Side-chain replacements in an antibody against a fission yeast PH domain

The target is the PH domain of the uncharacterized protein C19A8.02 from Schizosaccharomyces pombe.

Target sequence: ATKRQGWLLRNISSSKADNKAIWRKYWFFVDNGYVGYLINDANGGVFESEKIGVLLCKFSVLPSNHRKFCFQIKTKSVSYILQAETHMEMLEWGSVINNARE

The binder is an antibody Fv, starting from: VH: EVQLVQSGAEVKKPGASVKVSCKASGYTNTPIWTHWVRQAPGQGLEWIGGIRLSNGETKYRQKFQGRVTMTADTSTSTVYMELSSLRSEDTAVYYCARIPYDKDQGILIWGLGVWGQGTLVTVSS VL: DVQVTQSPSSLSASVGDRVTITCRSSQSLLDSYGINLLSWYLHKPGKAPQLLIYEASILASGVPDRFSGSGSGTDFTLTISSLQPEDFATYYCMQIRSTPHTFGQGTKVEIK

A model of the two together, with the target as the first chain:
């Protein structure tokens, strides 16, 4: 498959105020060779993030010592640290990223 | 970093209109909203409405519907709020404000973190 | 419309006191993305409001760590662990979960 969408938890770093890890739920998608996620605005609208070309992405499974099912989607300029609900879901995201590269 | 700069204080008579501007410096063309909030003397903060700069979409608090018009000029990164049929109870400091967009992380910071300096509008006979 | 109600409307306190302000919402402020869309502001006469806490519990940039926020859904709390002279001000909560967005009525914190 070369398309997938669904909820993922994303690690968000505060740049200035608080150094605690923040995990936030976003609707991610891979479609038409691009990876992105949806952002709610405060007034009931939804807009897409800037999308990145899947050909520029590398999928990596992250260590599970403290959080299970964590993975990274990384380019030279962008890194998403994500957590799926299950091991199978994590692998399916990886499969979609790898298949879309081919 | 975004800064919001508002137009100067206004003195108006009842029945007139006022148009307050809010110019963003450092603005990117991200589809985010600019909100308008006022505070009358001795009162709390009151949300008036908002406008999305990128497409001009508006939402107004119902009590202002029919008296308020918000517009946007994307070429100057400026939004405007016009309030018509002014009455003495419209005397207030009017603020524009935004939910900041962190471009590096691609996220909204869900609170009004950027405020204009305020515009005093005085309605008196 | 979603209403938010603050308590107390005012309080008197001394420097060094722990201060707690509550905000209750008529509807849940937790959105489908798991975010509590409630924020806290400090407001002094002649100045624009200042964001203290966003998303119920996250400290805004440049805000001292004596400020903290807690709660989820409908019940929220702002805490000042040790009140300082510059903290005498009016505090507001605001919901941005739905339009019209609404502020609480304010809590004036005065020197005892």
């Amino acid at each position: 498959a070369t398309k997938r969408q669904g909820w993922l938890l994303r690690n968000i770093s505060s740049s200035k105020a608080d150094n605690k890890a923040i995990w936030r739920k976003y609707w991610f998608f891979v479609d038409n060779g691009y990876v992105g996620y949806l952002i709610n605005d405060a007034n009931g609208g939804v807009f897409e993030s800037e999308k990145i070309g899947v050909l520029l992405c590398k999928f990596s499974v992250l260590p599970s010592n403290h959080r299970k099912f964590c993975f990274q989607i990384k380019t030279k300029s962008v890194s998403y640290i994500l957590q799926a609900e299950t091991h199978m879901e994590m692998l399916e995201w990886g499969s979609v990223i790898n298949n879309a590269r081919e | 970093e975004v800064q919001l700069v508002q137009s100067g204080a206004e003195v108006k008579k009842p029945g007139a209109s006022v148009k307050v501007s809010c110019k963003a410096s450092g603005y990117t063309n991200t589809p985010i909203w600019t909100h308008w909030v006022r505070q009358a003397p001795g009162q709390g903060l009151e949300w008036i409405g908002g406008i999305r700069l990128s497409n001009g979409e508006t939402k107004y608090r119902q009590k202002f519907q029919g008296r308020v018009t918000m517009t946007a000029d994307t070429s100057t990164s400026t939004v405007y709020m016009e309030l018509s049929s002014l009455r003495s109870e419209d005397t207030a400091v009017y603020y524009c404000a935004r939910i900041p967009y962190d471009k590096d992380q691609g996220i909204l910071i869900w609170g009004l973190g950027v405020w204009g300096q305020g515009t005093l509008v005085t309605v008196s006979s | 419309d979603v209403q938010v109600t603050q308590s107390p409307s005012s309080l008197s306190a001394s420097v060094g006191d722990r201060v707690t302000i509550t905000c209750r919402s008529s509807q849940s402020l937790l959105d489908s993305y798991g975010i509590n869309l409630l924020s806290w502001y400090l407001h002094k006469p002649g100045k624009a409001p200042q964001l203290l806490i966003y998303e119920a519990s996250i400290l805004a940039s440049g805000v001292p760590d004596r400020f903290s926020g807690s709660g989820s859904g409908t019940d929220f709390t702002l805490t000042i662990s040790s009140l300082q002279p510059e903290d005498f001000a009016t505090y507001y909560c605001m919901q941005i979960r739905s339009t019209p967005h609404t502020f609480g009525q304010g809590t004036k914190v005065e020197i005892k």

The target site includes strand residues Arg10, Arg24, Lys25, Tyr37, Asn40 and Phe47, with loops at Ser14 to Lys16 and Asp41 to Gly44. Numbering is sequential along each chain. Every structure and binding effect here is computed, not measured. Each variant is built on and compared with the incumbent, the best design so far.

Problem: In what direction, if any, would heavy-chain Y101A move binding?

Solution: Sharply downward, by prediction. Tyr101 in CDR-H3 only grazes target Ile39, yet the alanine variant cannot be placed reliably. So slight a contact does not explain the loss; perhaps the ring supports the loop's shape. Tyr101 stays.

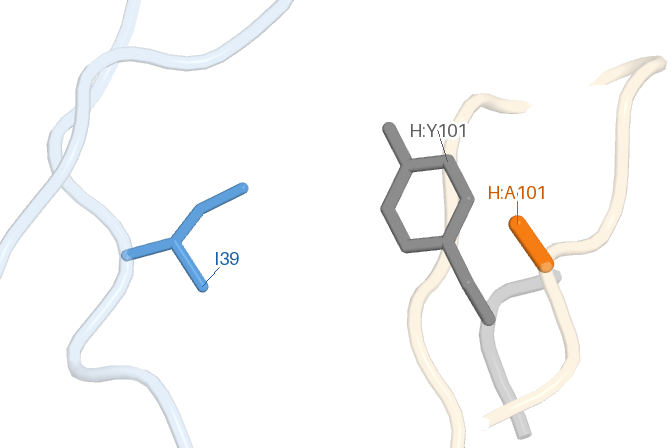
Heavy-chain Y101A beside target Ile39, with the old side chain gray, the new one orange and the target blue. The close-ups each come from a single predicted structure, whose polar contacts are dashed; the text goes by what most predictions agree on, which may be fewer bonds.

Problem: What is the binding outcome of heavy-chain Q105D?

Solution: A large predicted reduction. Gln105 in CDR-H3 hydrogen-bonds through its backbone to target Arg10 and Tyr37, and also bonds to the backbone of target Ser13. Aspartate, shorter and lacking a side-chain donor, may be unable to make that last bond, though the variant has no dependable structure to check. Gln105 stays.

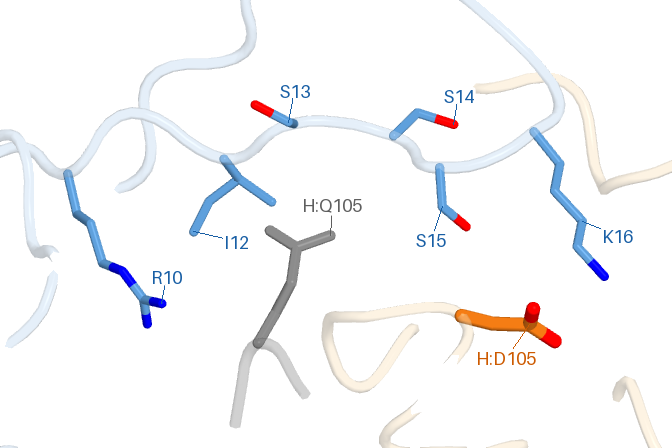
Heavy-chain Q105D laid onto the incumbent's pose, near target Arg10, Ile12 and Ser13.

Problem: Could heavy-chain P31K weaken the interaction?

Solution: Unlikely; it is predicted to strengthen it. Both proline and lysine at this CDR-H1 position rest against target Phe47. Heavy-chain Ile32 now joins in on that ring, and light-chain Tyr33 meets target Lys25. Lysine's hydrocarbon stem plausibly preserves the packing while the removal of proline frees the backbone. This variant becomes the incumbent.

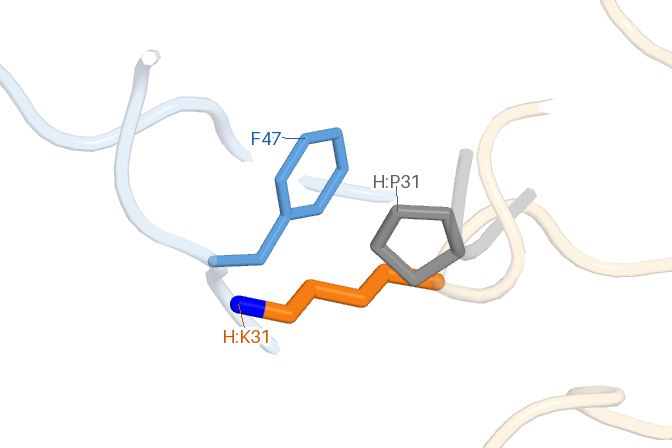
Heavy-chain P31K beside target Phe47.

Problem: True or false: light-chain I96L strengthens binding.

Solution: False; predicted binding is essentially unchanged. Either side chain at this CDR-L3 position merely brushes target Ala42, so exchanging one isomer for another probably matters little. The incumbent stands.

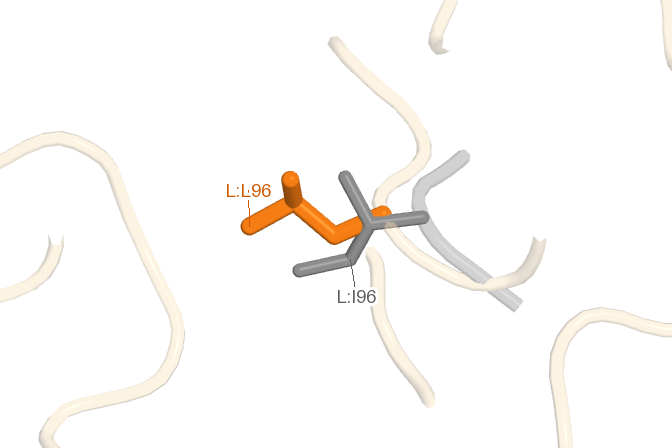
Light-chain I96L, with no target residue near enough to draw.

Problem: Would dropping heavy-chain G106I from the panel mean missing a better binder?

Solution: No, drop it; computed binding declines. Isoleucine keeps the backbone hydrogen bond that Gly106 in CDR-H3 makes to target Tyr37, adds one to Arg10 and lies against Glu50 and Val78. However, the antibody shifts. Despite other new contacts, heavy-chain Ile32 leaves target Phe47, heavy-chain Trp33 stops packing against target Asp41, and heavy-chain Lys59 loses its bond to target Asn43. Making room for the side chain seems to cost more than it returns.

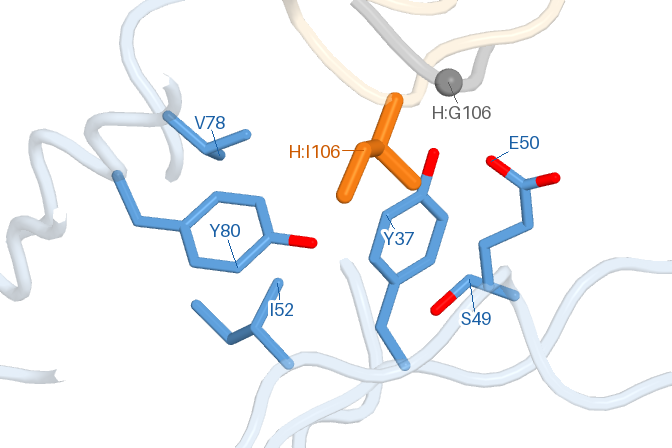
Heavy-chain G106I among target Tyr37, Glu50 and Val78.

Problem: Describe the predicted binding consequence of heavy-chain N29H.

Solution: None. Asn29 in CDR-H1 skims target Phe47, whereas histidine sits against it. Meanwhile heavy-chain Ile32 leaves that ring, heavy-chain Trp33 loses its hydrogen bond to target Asp41, and light-chain Tyr33 leaves target Lys25. The changes appear to cancel, and the incumbent stands.

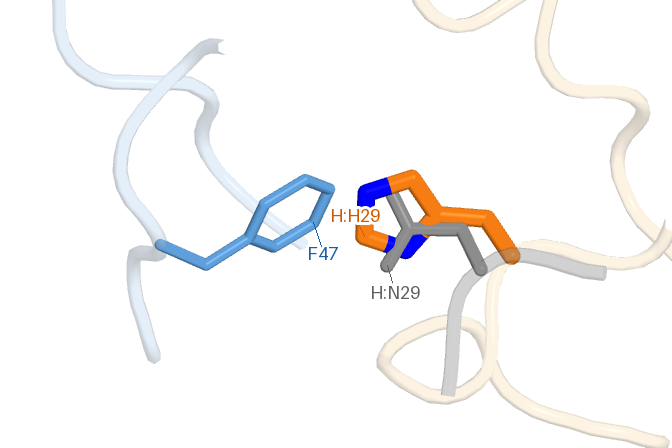
Heavy-chain N29H beside target Phe47.

Problem: Which way, if at all, would heavy-chain W33R move binding?

Solution: Downward, as modelled. Trp33 in CDR-H1 hydrogen-bonds to target Asp41 and covers both Asp41 and Asn43. Arginine keeps only the Asn43 contact and, despite its charge, forms no salt bridge with Asp41. Heavy-chain Leu108 gains a backbone bond to target Arg24, but heavy-chain Gln105 loses its bond to target Ser13. The flat indole probably fits this loop better than a flexible chain. Trp33 stays.

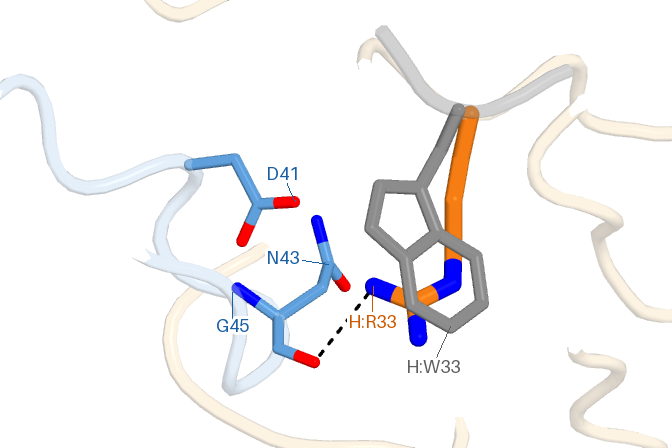
Heavy-chain W33R beside target Asp41 and Asn43.

Problem: What is the binding outcome of heavy-chain W33H + heavy-chain G106W?

Solution: A steep predicted reduction, with no trustworthy structure. Histidine offers less surface to target Asp41 and Asn43, while tryptophan puts great bulk where glycine's backbone meets target Tyr37. Crowding would agree with G106I, but the blame cannot be divided. Neither replacement is kept.

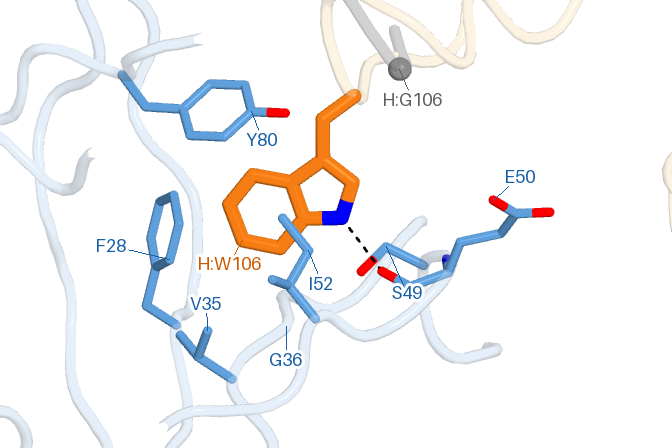
Heavy-chain G106W near target Phe28, Glu50 and Tyr80.

Problem: Could heavy-chain W110S + light-chain E55R weaken the interaction?

Solution: Yes, it is expected to weaken it greatly, and no convincing complex emerges. Trp110 in CDR-H3 lies across target Asn40, Asp41 and Ala42, a span serine is too small to cover. Glu55 in CDR-L2 forms a salt bridge with target Arg24, which arginine would presumably repel. Either change could be responsible, and both are discarded.

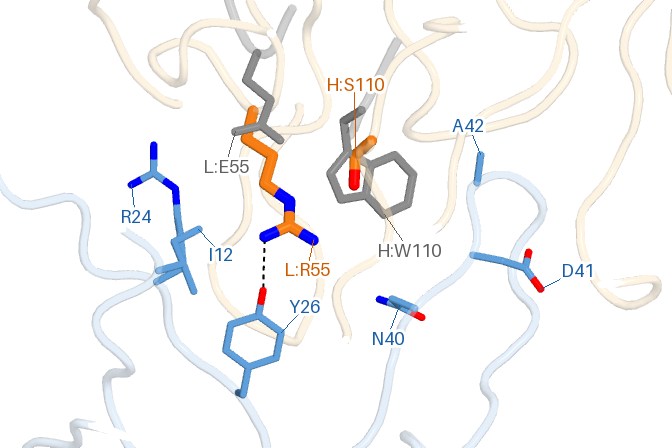
Heavy-chain W110S + light-chain E55R near target Arg24, Asn40, Asp41 and Ala42.

Problem: True or false: heavy-chain Q105P strengthens binding.

Solution: False; predicted binding gets far weaker, and the antibody's placement is uncertain. Proline lacks the amide with which glutamine reaches target Ser13, and its ring may distort the backbone that bonds to target Arg10 and Tyr37. The incumbent stands.

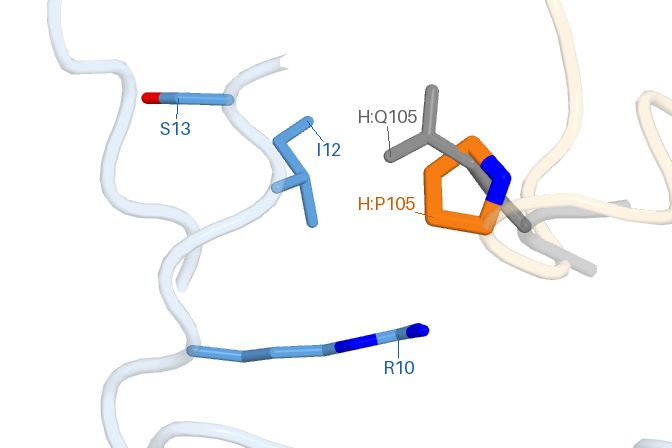
Heavy-chain Q105P near target Arg10, Ile12 and Ser13.

Problem: Would leaving out heavy-chain Q105D + light-chain S57Q mean missing a better binder?

Solution: No, leave it out; computed binding falls steeply. The antibody shifts, and Asp105 retains the backbone bond to target Arg10 but loses Tyr37 and Ser13. Position 57 in CDR-L2 has no lasting target contact as either serine or glutamine. Since Q105D alone fares similarly, it is the likely cause.

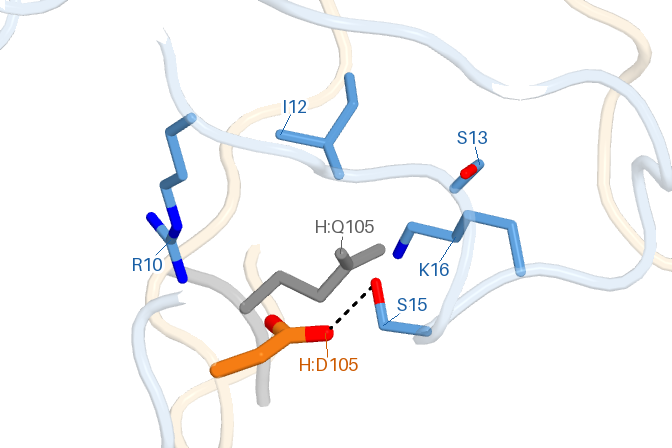
Heavy-chain Q105D near target Arg10, Ser13 and Lys16.

Problem: What is the predicted binding consequence of light-chain L59D + light-chain H101N?

Solution: None. Leu59 in CDR-L2 leans on target Lys16; aspartate keeps that contact, adding a salt bridge to it and a backbone bond to target Ser15. His101 in CDR-L3 hydrogen-bonds to target Asn43 and the Ala42 backbone, whereas asparagine hardly reaches Asn43. The gain may offset the loss, though neither replacement is tested alone. Neither is kept.

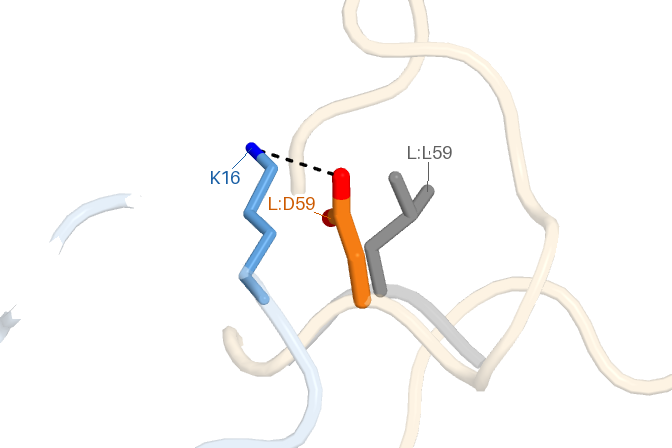
Light-chain L59D beside target Lys16.

Problem: In what direction, if any, would light-chain E55Q + light-chain H101L move binding?

Solution: Far downward, by prediction, leaving no reliable structure. Glutamine removes the charge that pairs with target Arg24, and leucine's side chain cannot reproduce histidine's hydrogen bonds to target Ala42 and Asn43. Either loss, or both, could account for the result. The incumbent stands.

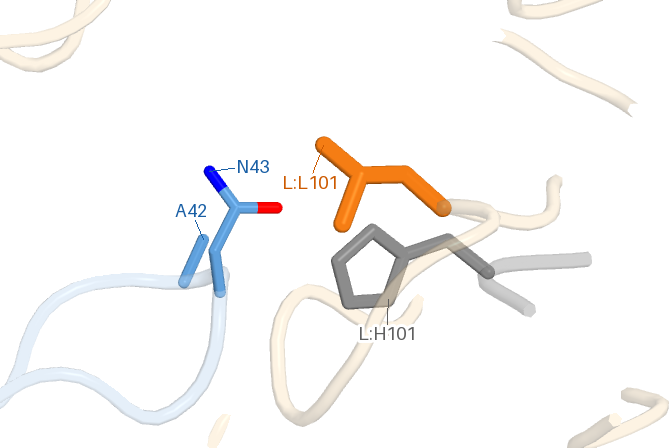
Light-chain H101L beside target Ala42 and Asn43.

Problem: What is the binding outcome of light-chain Y33N + light-chain I96Q?

Solution: A predicted improvement. Tyr33 in CDR-L1 contacts target Trp7, Lys25 and Asn40, hydrogen-bonding to the last. Asparagine gives up Trp7 but keeps the Asn40 bond and Lys25 packing, and bonds to the Lys25 backbone through both its side chain and its backbone. Gln96, like isoleucine, only brushes target Ala42. A small amide plausibly suits this strand's available backbone, but the credit belongs to the pair. This variant becomes the incumbent.

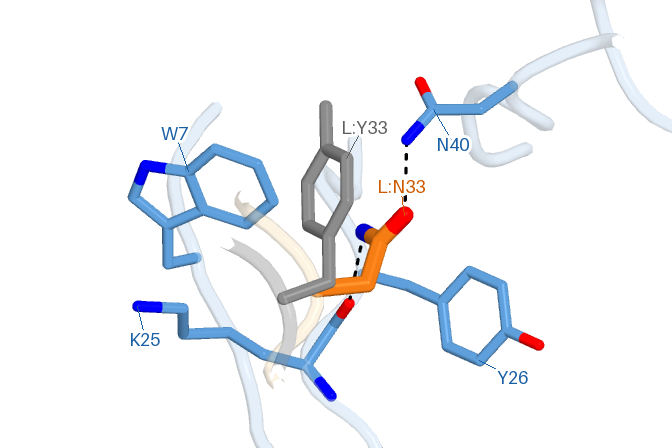
Light-chain Y33N among target Trp7, Lys25 and Asn40.

Problem: Could heavy-chain W110Y weaken the interaction?

Solution: Unlikely; the prediction is stronger binding. Tyrosine keeps tryptophan's contacts with target Asn40 and Ala42, trades Asp41 for Arg24, and hydrogen-bonds to the Asn40 backbone. Heavy-chain Leu108 now meets target Asp41, and light-chain Ser32 gains a backbone bond to target Lys25. Light-chain Asn33 loses its bond to target Asn40 but reaches Trp7. A slimmer ring bearing a hydroxyl seems to suit this polar patch. The replacement is kept.

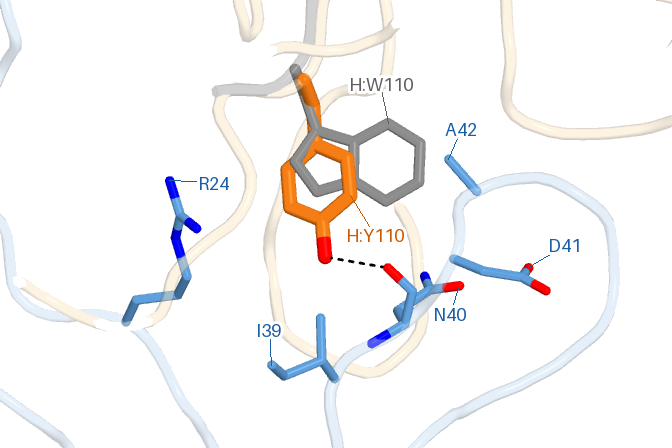
Heavy-chain W110Y among target Arg24, Asn40, Asp41 and Ala42.

The best design overall is heavy-chain P31K + W110Y with light-chain Y33N + I96Q. It is predicted to bind far better than the start, through a confidently modelled interface.

Final sequence: VH: EVQLVQSGAEVKKPGASVKVSCKASGYTNTKIWTHWVRQAPGQGLEWIGGIRLSNGETKYRQKFQGRVTMTADTSTSTVYMELSSLRSEDTAVYYCARIPYDKDQGILIYGLGVWGQGTLVTVSS VL: DVQVTQSPSSLSASVGDRVTITCRSSQSLLDSNGINLLSWYLHKPGKAPQLLIYEASILASGVPDRFSGSGSGTDFTLTISSLQPEDFATYYCMQQRSTPHTFGQGTKVEIK

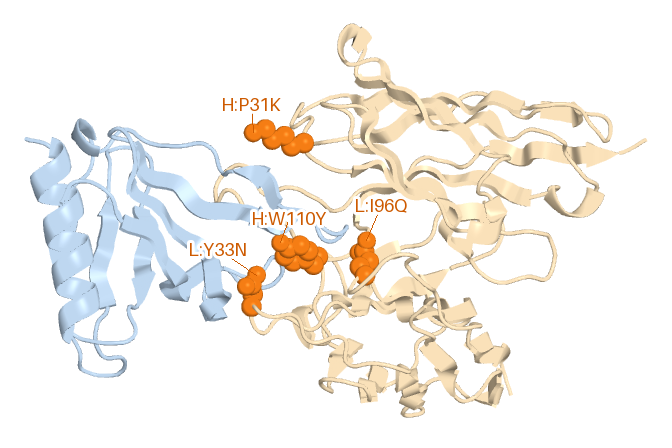
The final complex, with the target pale blue, the binder pale orange and side chains that differ from the start as orange spheres.

The predictions favor a binder centered on heavy-chain CDR-H3: Gln105 and Gly106 bonding to the target's Arg10, Ser13 and Tyr37 patch, hydrophobic Ile107 and Leu108 against target Ile12, Ile39 and Phe47, and tyrosine at 110 beside target Asn40. Elsewhere in the heavy chain they favor keeping Tyr101, lysine over proline at 31, and Trp33, Arg52 and Lys59 around target Asp41 and Asn43.

In the light chain they favor Asn33, tested together with Gln96, along target Lys25. Acidic Glu55 opposite target Arg24 and a hydrogen-bonding residue at 101 near target Asn43 also look useful, though that evidence comes from paired replacements. In the heavy chain, the predictions argue against arginine at 33, alanine at 101, aspartate or proline at 105, and bulk at 106.